# Nanobody mutations against a 4-fold beta flower domain

The target is a 4-fold beta flower domain-containing protein from Chloroflexota.

Target sequence: MRGLIDRKGEQIGYFVGDKLYTMDGEYTGRLEGEYIVNLAGERVWRVVGQGVYSLDQSETIGYISGAPLEHDD

Starting nanobody, numbered sequentially like the target: QVQLQESGGGTVQPGGSLKLSCSAAPEIFSIRSFSGWFRQAPGQEREFVAGISGLLNNTYYADSVKGRFTISRDNAMNAVYLQMNSVKAEDTAVYYCAAKRSLRRSYSPESFAYWGQGTQVTVSS

Computed backbone of the complex, before any changes:
Amino acid sequence: MRGLIDRKGEQIGYFVGDKLYTMDGEYTGRLEGEYIVNLAGERVWRVVGQGVYSLDQSETIGYISGAPLEHDD
Amino acid sequence: QVQLQESGGGTVQPGGSLKLSCSAAPEIFSIRSFSGWFRQAPGQEREFVAGISGLLNNTYYADSVKGRFTISRDNAMNAVYLQMNSVKAEDTAVYYCAAKRSLRRSYSPESFAYWGQGTQVTVSS
């Protein structure tokens, strides 16, 4: 299970597959390509490697940690 | 202590439009916050109108305003807006901006920690 971690190192959500949930377990968005989209399908953040950024790249949101790799060993 | 400040209220004709604004200190409207608008008409309970999640800007609406009102957020201005279109007499109320430092979606006034003073909207011909 991959966590979404903010700039201060606090977990603010988690992924189950491509779906993003709040820490209270509420479905709130998903990964779509190199973007995180909201429930309306709007692109909100960009993912580069493990990093998560605002669309205009003016702000670092955080990073994705503990990602399940294809080599789940 | 006032932590949220509404503006933009006034008198509007039925079918018209009005935009409400709410400003706050930066830490109140964050990616960890759920914020929105409530309204209260005389003799009625304060009721949920619209909300917006800080994490990904997901929006939520009371059935009575869906398709007519739009909530939005401007992180740079530390502001939340309510665009009211196609207004009806039943929209007459004091509108309150509210926020909480939790992403948990809620429609109950009791779960919100921060409130503005309210702004009157009157729909009148």
């Amino acid at each position: 299970m991959r966590g979404l971690i903010d700039r201060k190192g606090e977990q603010i959500g988690y992924f189950v597959g491509d779906k993003l949930y709040t820490m209270d377990g509420e479905y709130t968005g998903r990964l779509e390509g190199e973007y995180i989209v909201n429930l309306a399908g709007e692109r909100v953040w960009r993912v580069v490697g493990q990093g998560v950024y605002s669309l205009d790249q003016s702000e670092t949101i955080g990073y994705i940690s503990g990602a399940p790799l294809e080599h789940d060993d | 202590q006032v932590q949220l400040q509404e503006s933009g209220g006034g008198t509007v004709q039925p079918g018209g439009s009005l935009k409400l604004s709410c400003s706050a200190a930066p830490e109140i409207f964050s990616i960890r916050s759920f914020s929105g608008w409530f309204r209260q008409a005389p003799g009625q309970e304060r009721e949920f109108v619209a909300g917006i999640s800080g994490l990904l800007n997901n929006t939520y609406y009371a059935d009575s305003v869906k398709g007519r009102f739009t909530i939005s957020r401007d992180n740079a201005m530390n502001a939340v807006y309510l665009q009211m279109n196609s207004v009806k007499a039943e929209d007459t109320a004091v509108y309150y901006c509210a926020a909480k430092r939790s992403l948990r979606r809620s429609y109950s006034p009791e779960s919100f920690a921060y409130w503005g003073q309210g702004t009157q909207v009157t729909v009148s011909s």

All structures and binding effects described here are computed predictions, not measurements.

## CDR1 and CDR2 around the target's W45

What does I31→W/R32→L/L55→Y/L56→Q do to the nanobody? Predicted affinity decreases sharply, and no reliable pose emerges. In the starting design, R32 forms salt bridges with target D6 and E10, L55 and L56 lie against target W45, and I31 grazes target I12. Losing the charge or reshaping the hydrophobic surface could each be responsible.

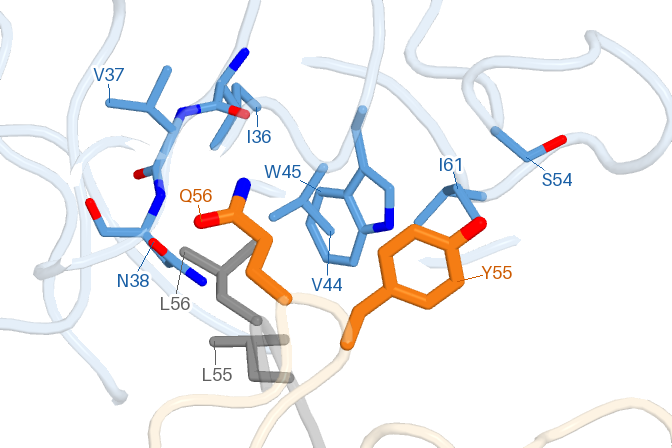
L56→Q and L55→Y, laid onto the earlier pose near target I36, N38 and W45, with old side chains gray, new ones orange and target residues blue. Throughout, dashed lines are the polar contacts of just the one model drawn; the text goes by what most predictions agree on, which may be fewer bonds.

How does L55→I/S106→D fare? The modelled interface improves, and this mutant becomes the running best. Position 55 stays on target W45 but trades target I12 for T28, while binder I31 settles against I12. Isoleucine's branching may divide this surface better between the loops, though a contribution from D106, which makes no lasting contact, cannot be excluded.

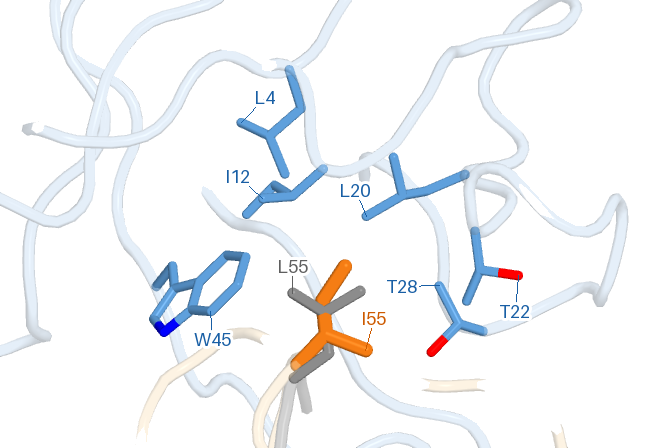
L55→I beside target I12, T28 and W45.

What about R32→S/I55→V? It comes out behind in the prediction. Serine gives up the salt bridges to target D6 and E10, and valine keeps target W45 but loses T28. Both side chains may simply be too short.

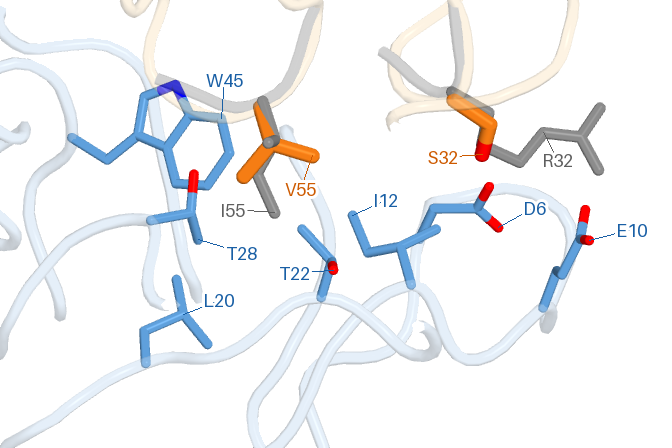
I55→V and R32→S near target D6, E10, T28 and W45.

Does I31→L/R32→H make a difference? Predicted affinity is essentially unchanged, so the running best stays. Leucine covers target I12 and W45 as isoleucine did. Histidine replaces the salt bridges with a hydrogen bond to target D6 and avoids arginine's like-charge encounter with target K8, while binder R104 loses its salt bridge to target D24. These effects may cancel.

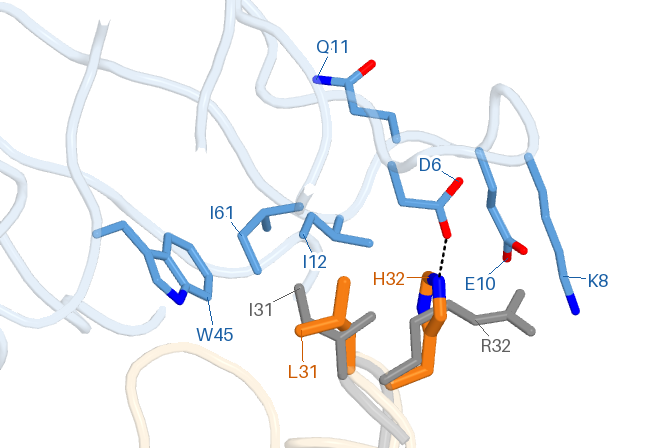
R32→H and I31→L near target D6, K8, E10, I12 and W45.

## CDR2 and CDR3 along the target's T22 to L39

What happens with N58→F/L103→I? The calculation strongly disfavors it and finds no dependable pose. Binder N58 hydrogen-bonds to the backbone of target T28 and L39 and to the T28 side chain, which phenylalanine cannot do. Isoleucine may also disturb the packing of binder L103 on target T22.

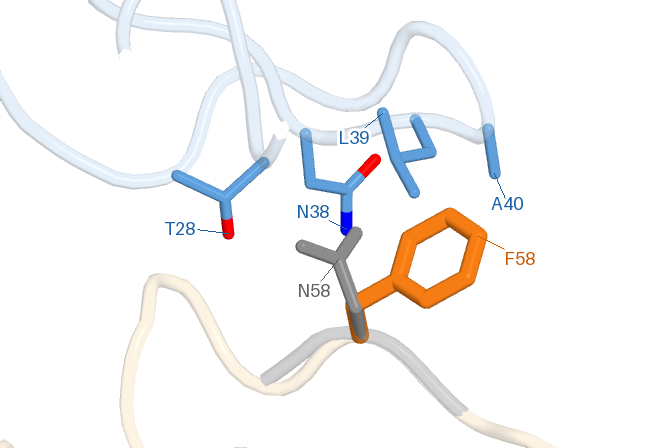
N58→F, laid onto the earlier pose near target T28, N38 and L39.

And with R32→I/G54→F/N58→H/L103→K? The modelled interaction gets much weaker, leaving the binder's placement uncertain. The mutant removes the salt bridges at 32, replaces the amide at 58, adds a ring where glycine skimmed target W45, and puts a charge where leucine met target T22. Their effects cannot be separated.

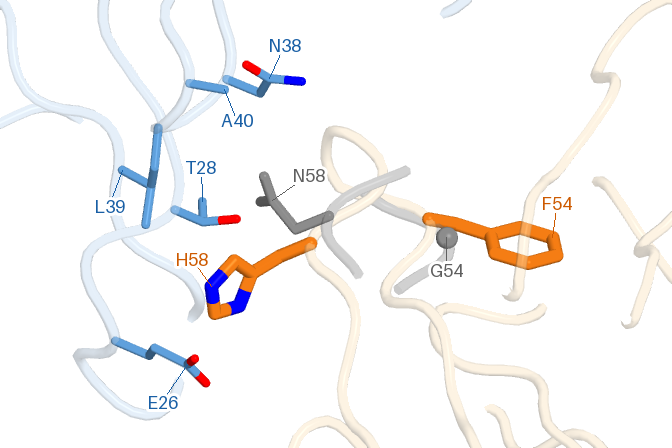
N58→H and G54→F with target E26, T28, N38 and L39.

Where does R32→G/L56→Q/N58→Y/R104→E land? Far behind in the prediction, without a settled pose. Binder R104 pairs with target D24, so glutamate there would probably be repelled. The mutant also drops the charge at 32, replaces the hydrogen-bonding asparagine at 58 and makes the well-packed position 56 polar.

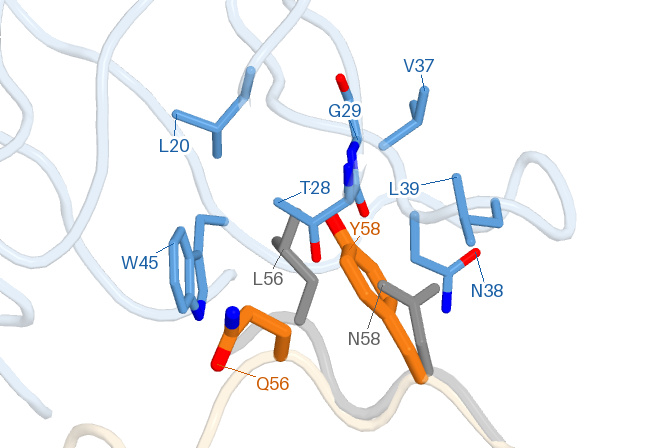
L56→Q and N58→Y, laid onto the earlier pose near target T28, N38, L39 and W45.

What comes of N58→L/S102→N? Predicted affinity decreases steeply. Leucine resembles asparagine in size and rests on target T28, but the hydrogen bonds from 58 vanish, as does the backbone bond from binder L56 to target N38. Position 102 loses only a faint touch on target D24, so the missing amide at 58 is the likelier cause.

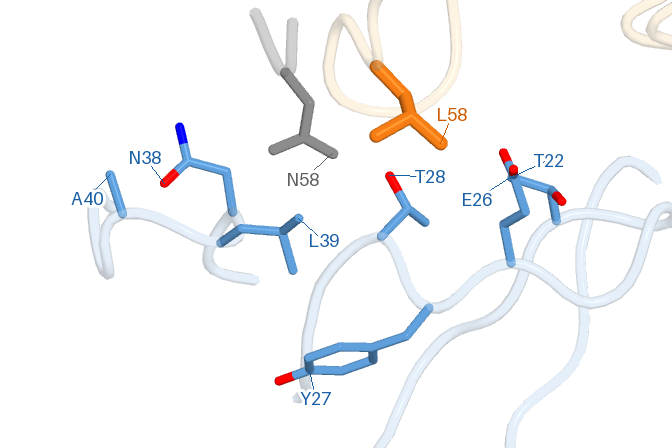
N58→L near target T28, N38 and L39.

How does E27→Q/L56→F/N58→H/Y60→R compare? The modelled interface deteriorates severely, and the pose is unresolved. Binder E27 and Y60 have little contact to lose. L56, however, nestles among target I36, N38, V44 and W45, where a ring may not fit, and histidine may not reproduce the hydrogen bonds of binder N58.

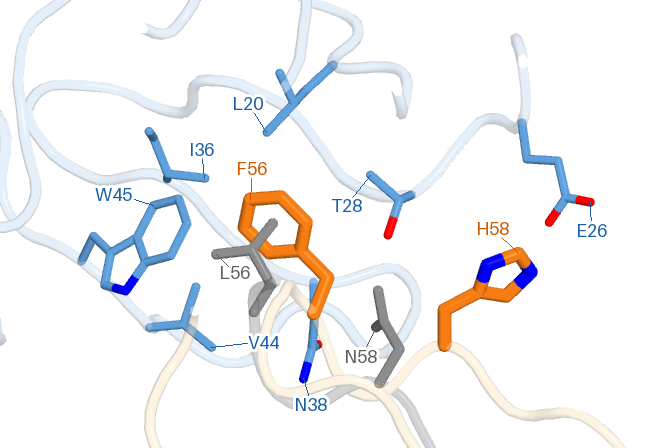
L56→F and N58→H near target T28, I36, N38, V44 and W45.

## CDR1 and its neighbors in the other loops

What is the effect of I31→L/R32→H/F34→V/A113→S? The calculation favors it, making it the running best. L31 reaches target I61 as well as I12 and W45, H32 hydrogen-bonds to target D6 and E10, and binder R105 gains a hydrogen bond to the backbone of target Y27. Since I31→L/R32→H alone was neutral, the gain appears to need V34, S113 or both. Neither holds a contact, so any influence is presumably indirect.

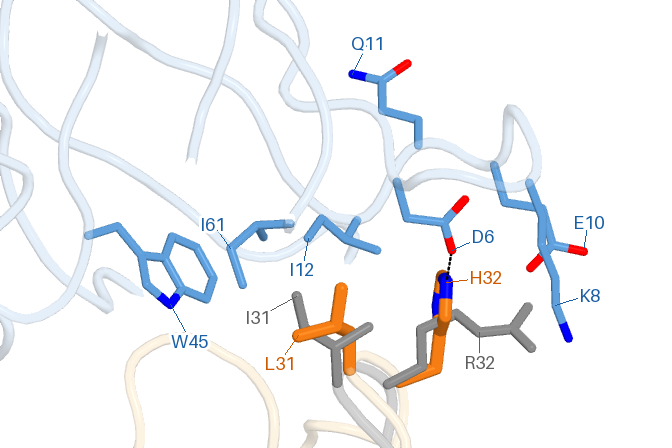
R32→H and I31→L beside target D6, E10, I12, W45 and I61.

What follows from E27→D/G54→R/I55→P/L56→I? The modelled interaction gets far weaker, with no trustworthy pose. Binder E27 now pairs with target K8, which a shorter aspartate might miss. The other mutations remodel the stretch facing target W45, where proline restricts the backbone and arginine adds bulk and charge.

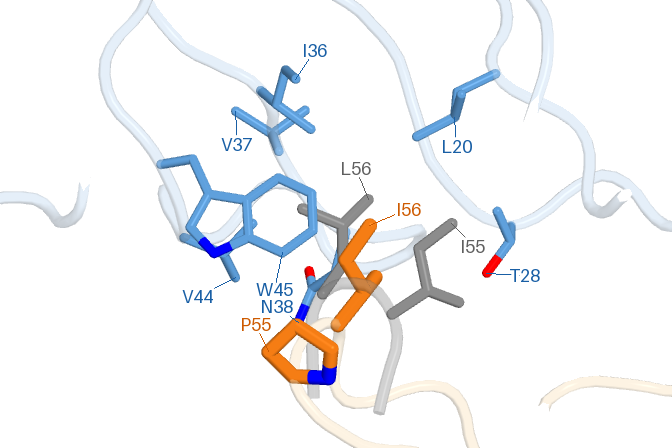
L56→I and I55→P near target T28, I36, V44 and W45.

How about L31→Y/L56→F/N58→L/D106→P? This mutant comes out well behind in the prediction and cannot be placed reliably. Aromatic rings replace both leucines that pack on target W45, possibly crowding it, and position 58 loses its polar group. D106 has no stable contact, though proline could reshape CDR3.

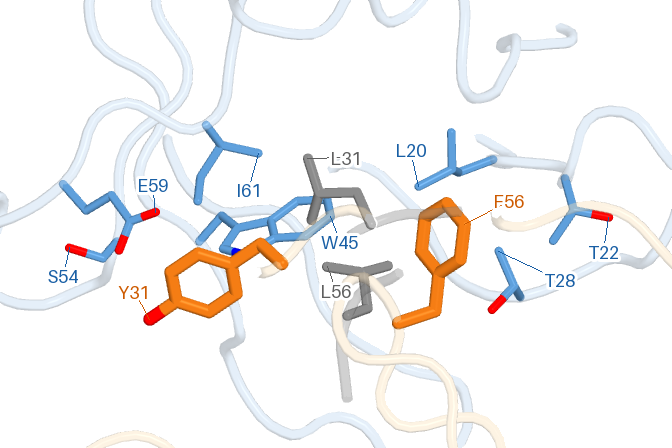
L56→F and L31→Y near target T28, W45 and I61.

Does S35→A/Y107→F matter? Predicted affinity increases, and both mutations join the running best. Each removes a hydroxyl group from a residue with no persistent target contact, before or after. The contacts do not explain the gain.

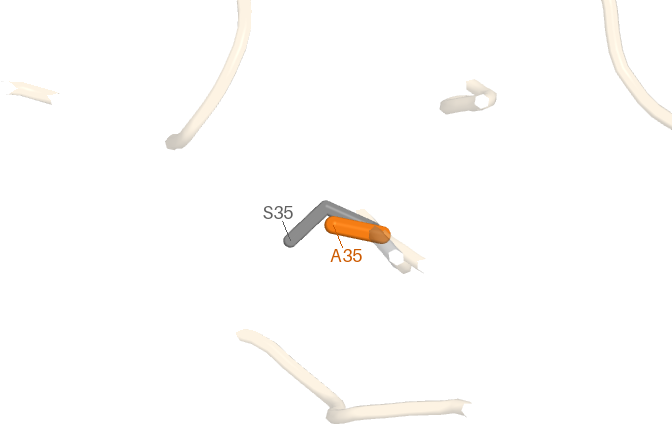
S35→A, with no target residue close enough to be drawn.

## CDR2 around the target's N38

What does L56→G/S108→D do? The modelled interface deteriorates greatly, and no clear pose remains. Glycine removes the side chain that packs among target I36, N38, V44 and W45, and may loosen the backbone that bonds to N38. Binder S108 has no regular contact, making position 56 the stronger suspect.

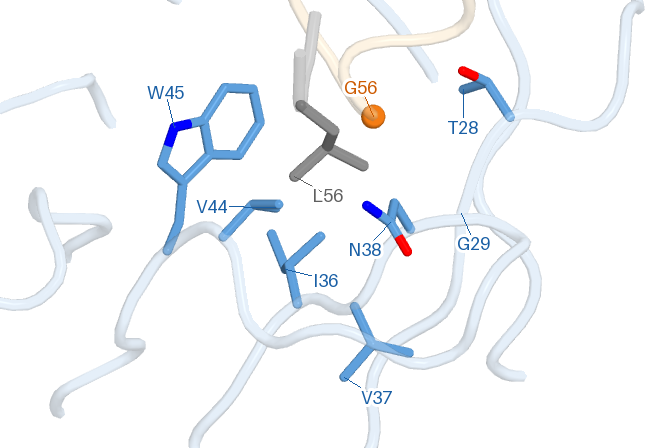
L56→G near target I36, N38, V44 and W45.

What of G54→F/L56→I/N57→K/N58→K? It is heavily disfavored by the calculation, with the pose in doubt. Binder G54 and N57 only brush the target, but they flank the closely fitted I55 and L56. Larger residues could displace this loop, and lysine is a poor stand-in for the short amide at 58.

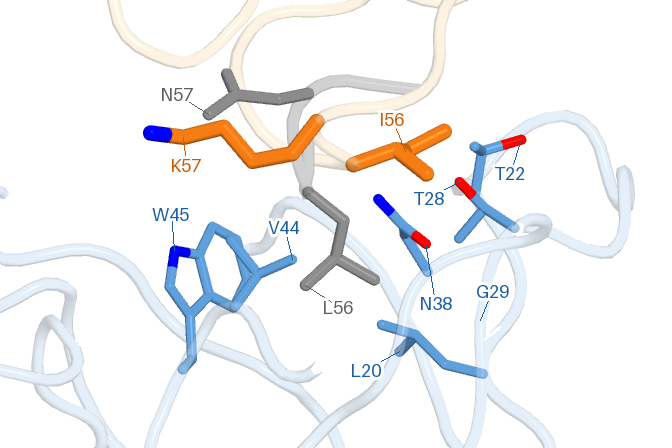
L56→I and N57→K, laid onto the earlier pose near target T28, N38, V44 and W45.

How does N58→T/Y60→L turn out? Predicted affinity decreases substantially. Threonine only grazes target T28, and position 60 loses its light touch on target L39. Binder L56 gains packing on target L20, T28 and G29 but loses its backbone bond to N38, and binder R105 loses its bond to target Y27. Polarity alone seems insufficient at 58.

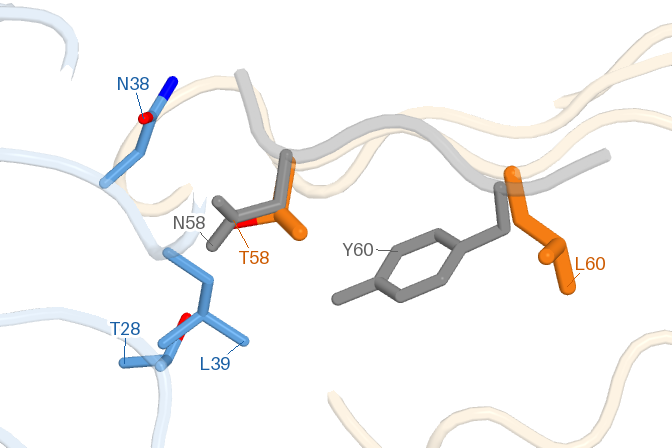
N58→T and Y60→L near target T28, N38 and L39.

What results from L56→I/N58→S/S102→F/R104→Q? The modelled interaction gets considerably weaker and yields no convincing pose. Isoleucine changes the shape at 56, and serine may be too short to bridge target T28 and L39. Near target D24, phenylalanine adds bulk and glutamine removes a salt bridge.

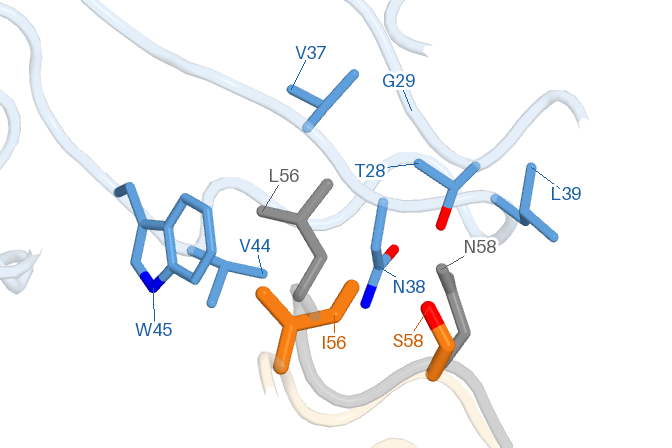
L56→I and N58→S, laid onto the earlier pose near target T28, N38, L39 and W45.

And N57→K/N58→Y/Y60→R/R105→L? It comes out far behind in the prediction, with no secure pose. Besides replacing the amide at 58 and adding charges nearby, it removes binder R105's salt bridge to target E26 and hydrogen bond to the backbone of target Y27. Leucine's side chain can supply neither.

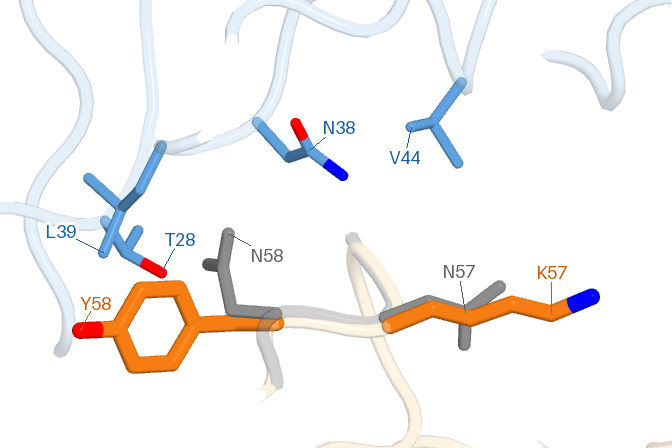
N58→Y and N57→K, laid onto the earlier pose near target T28, N38, L39 and V44.

## The whole interface

The best design overall carries I31→L/R32→H/F34→V/S35→A/L55→I/S106→D/Y107→F/A113→S. It has a confidently modelled interface and comes out far ahead of the start in the prediction.

Final sequence: QVQLQESGGGTVQPGGSLKLSCSAAPEIFSLHSVAGWFRQAPGQEREFVAGISGILNNTYYADSVKGRFTISRDNAMNAVYLQMNSVKAEDTAVYYCAAKRSLRRDFSPESFSYWGQGTQVTVSS

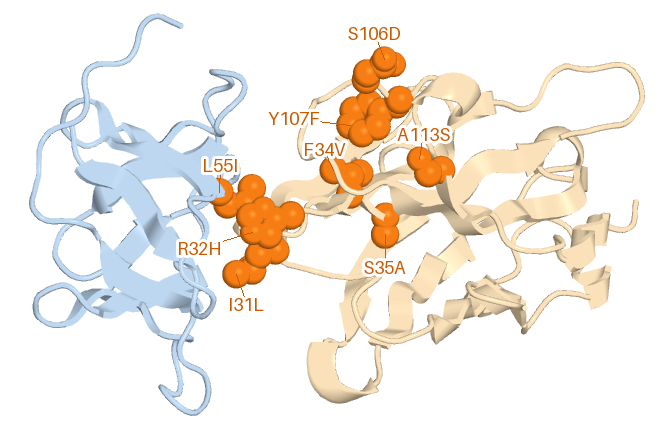
The final complex, with the target pale blue, the binder pale orange and side chains that differ from the start shown as orange spheres.

The predictions favor medium-sized aliphatic side chains around target W45: binder L31 reaching target I12 and I61, I55 reaching T28, and L56 fitting against I36, N38 and V44. Next to these they favor asparagine at binder position 58, hydrogen-bonded to target T28 and L39. Every mutant altering 56 or 58 fares far worse in the calculation, although each also carries other mutations.

Around this core, the favored designs offer histidine or arginine at binder position 32 to target D6, leucine at 103 to target T22, and arginines at 104 and 105 to target D24 and E26. The predictions argue against combinations that crowd CDR2 with rings or long charged side chains, shorten its packing residues, or strip the positive charges from CDR3. Every computed gain keeps binder L56 and N58 and includes small changes away from the contact surface.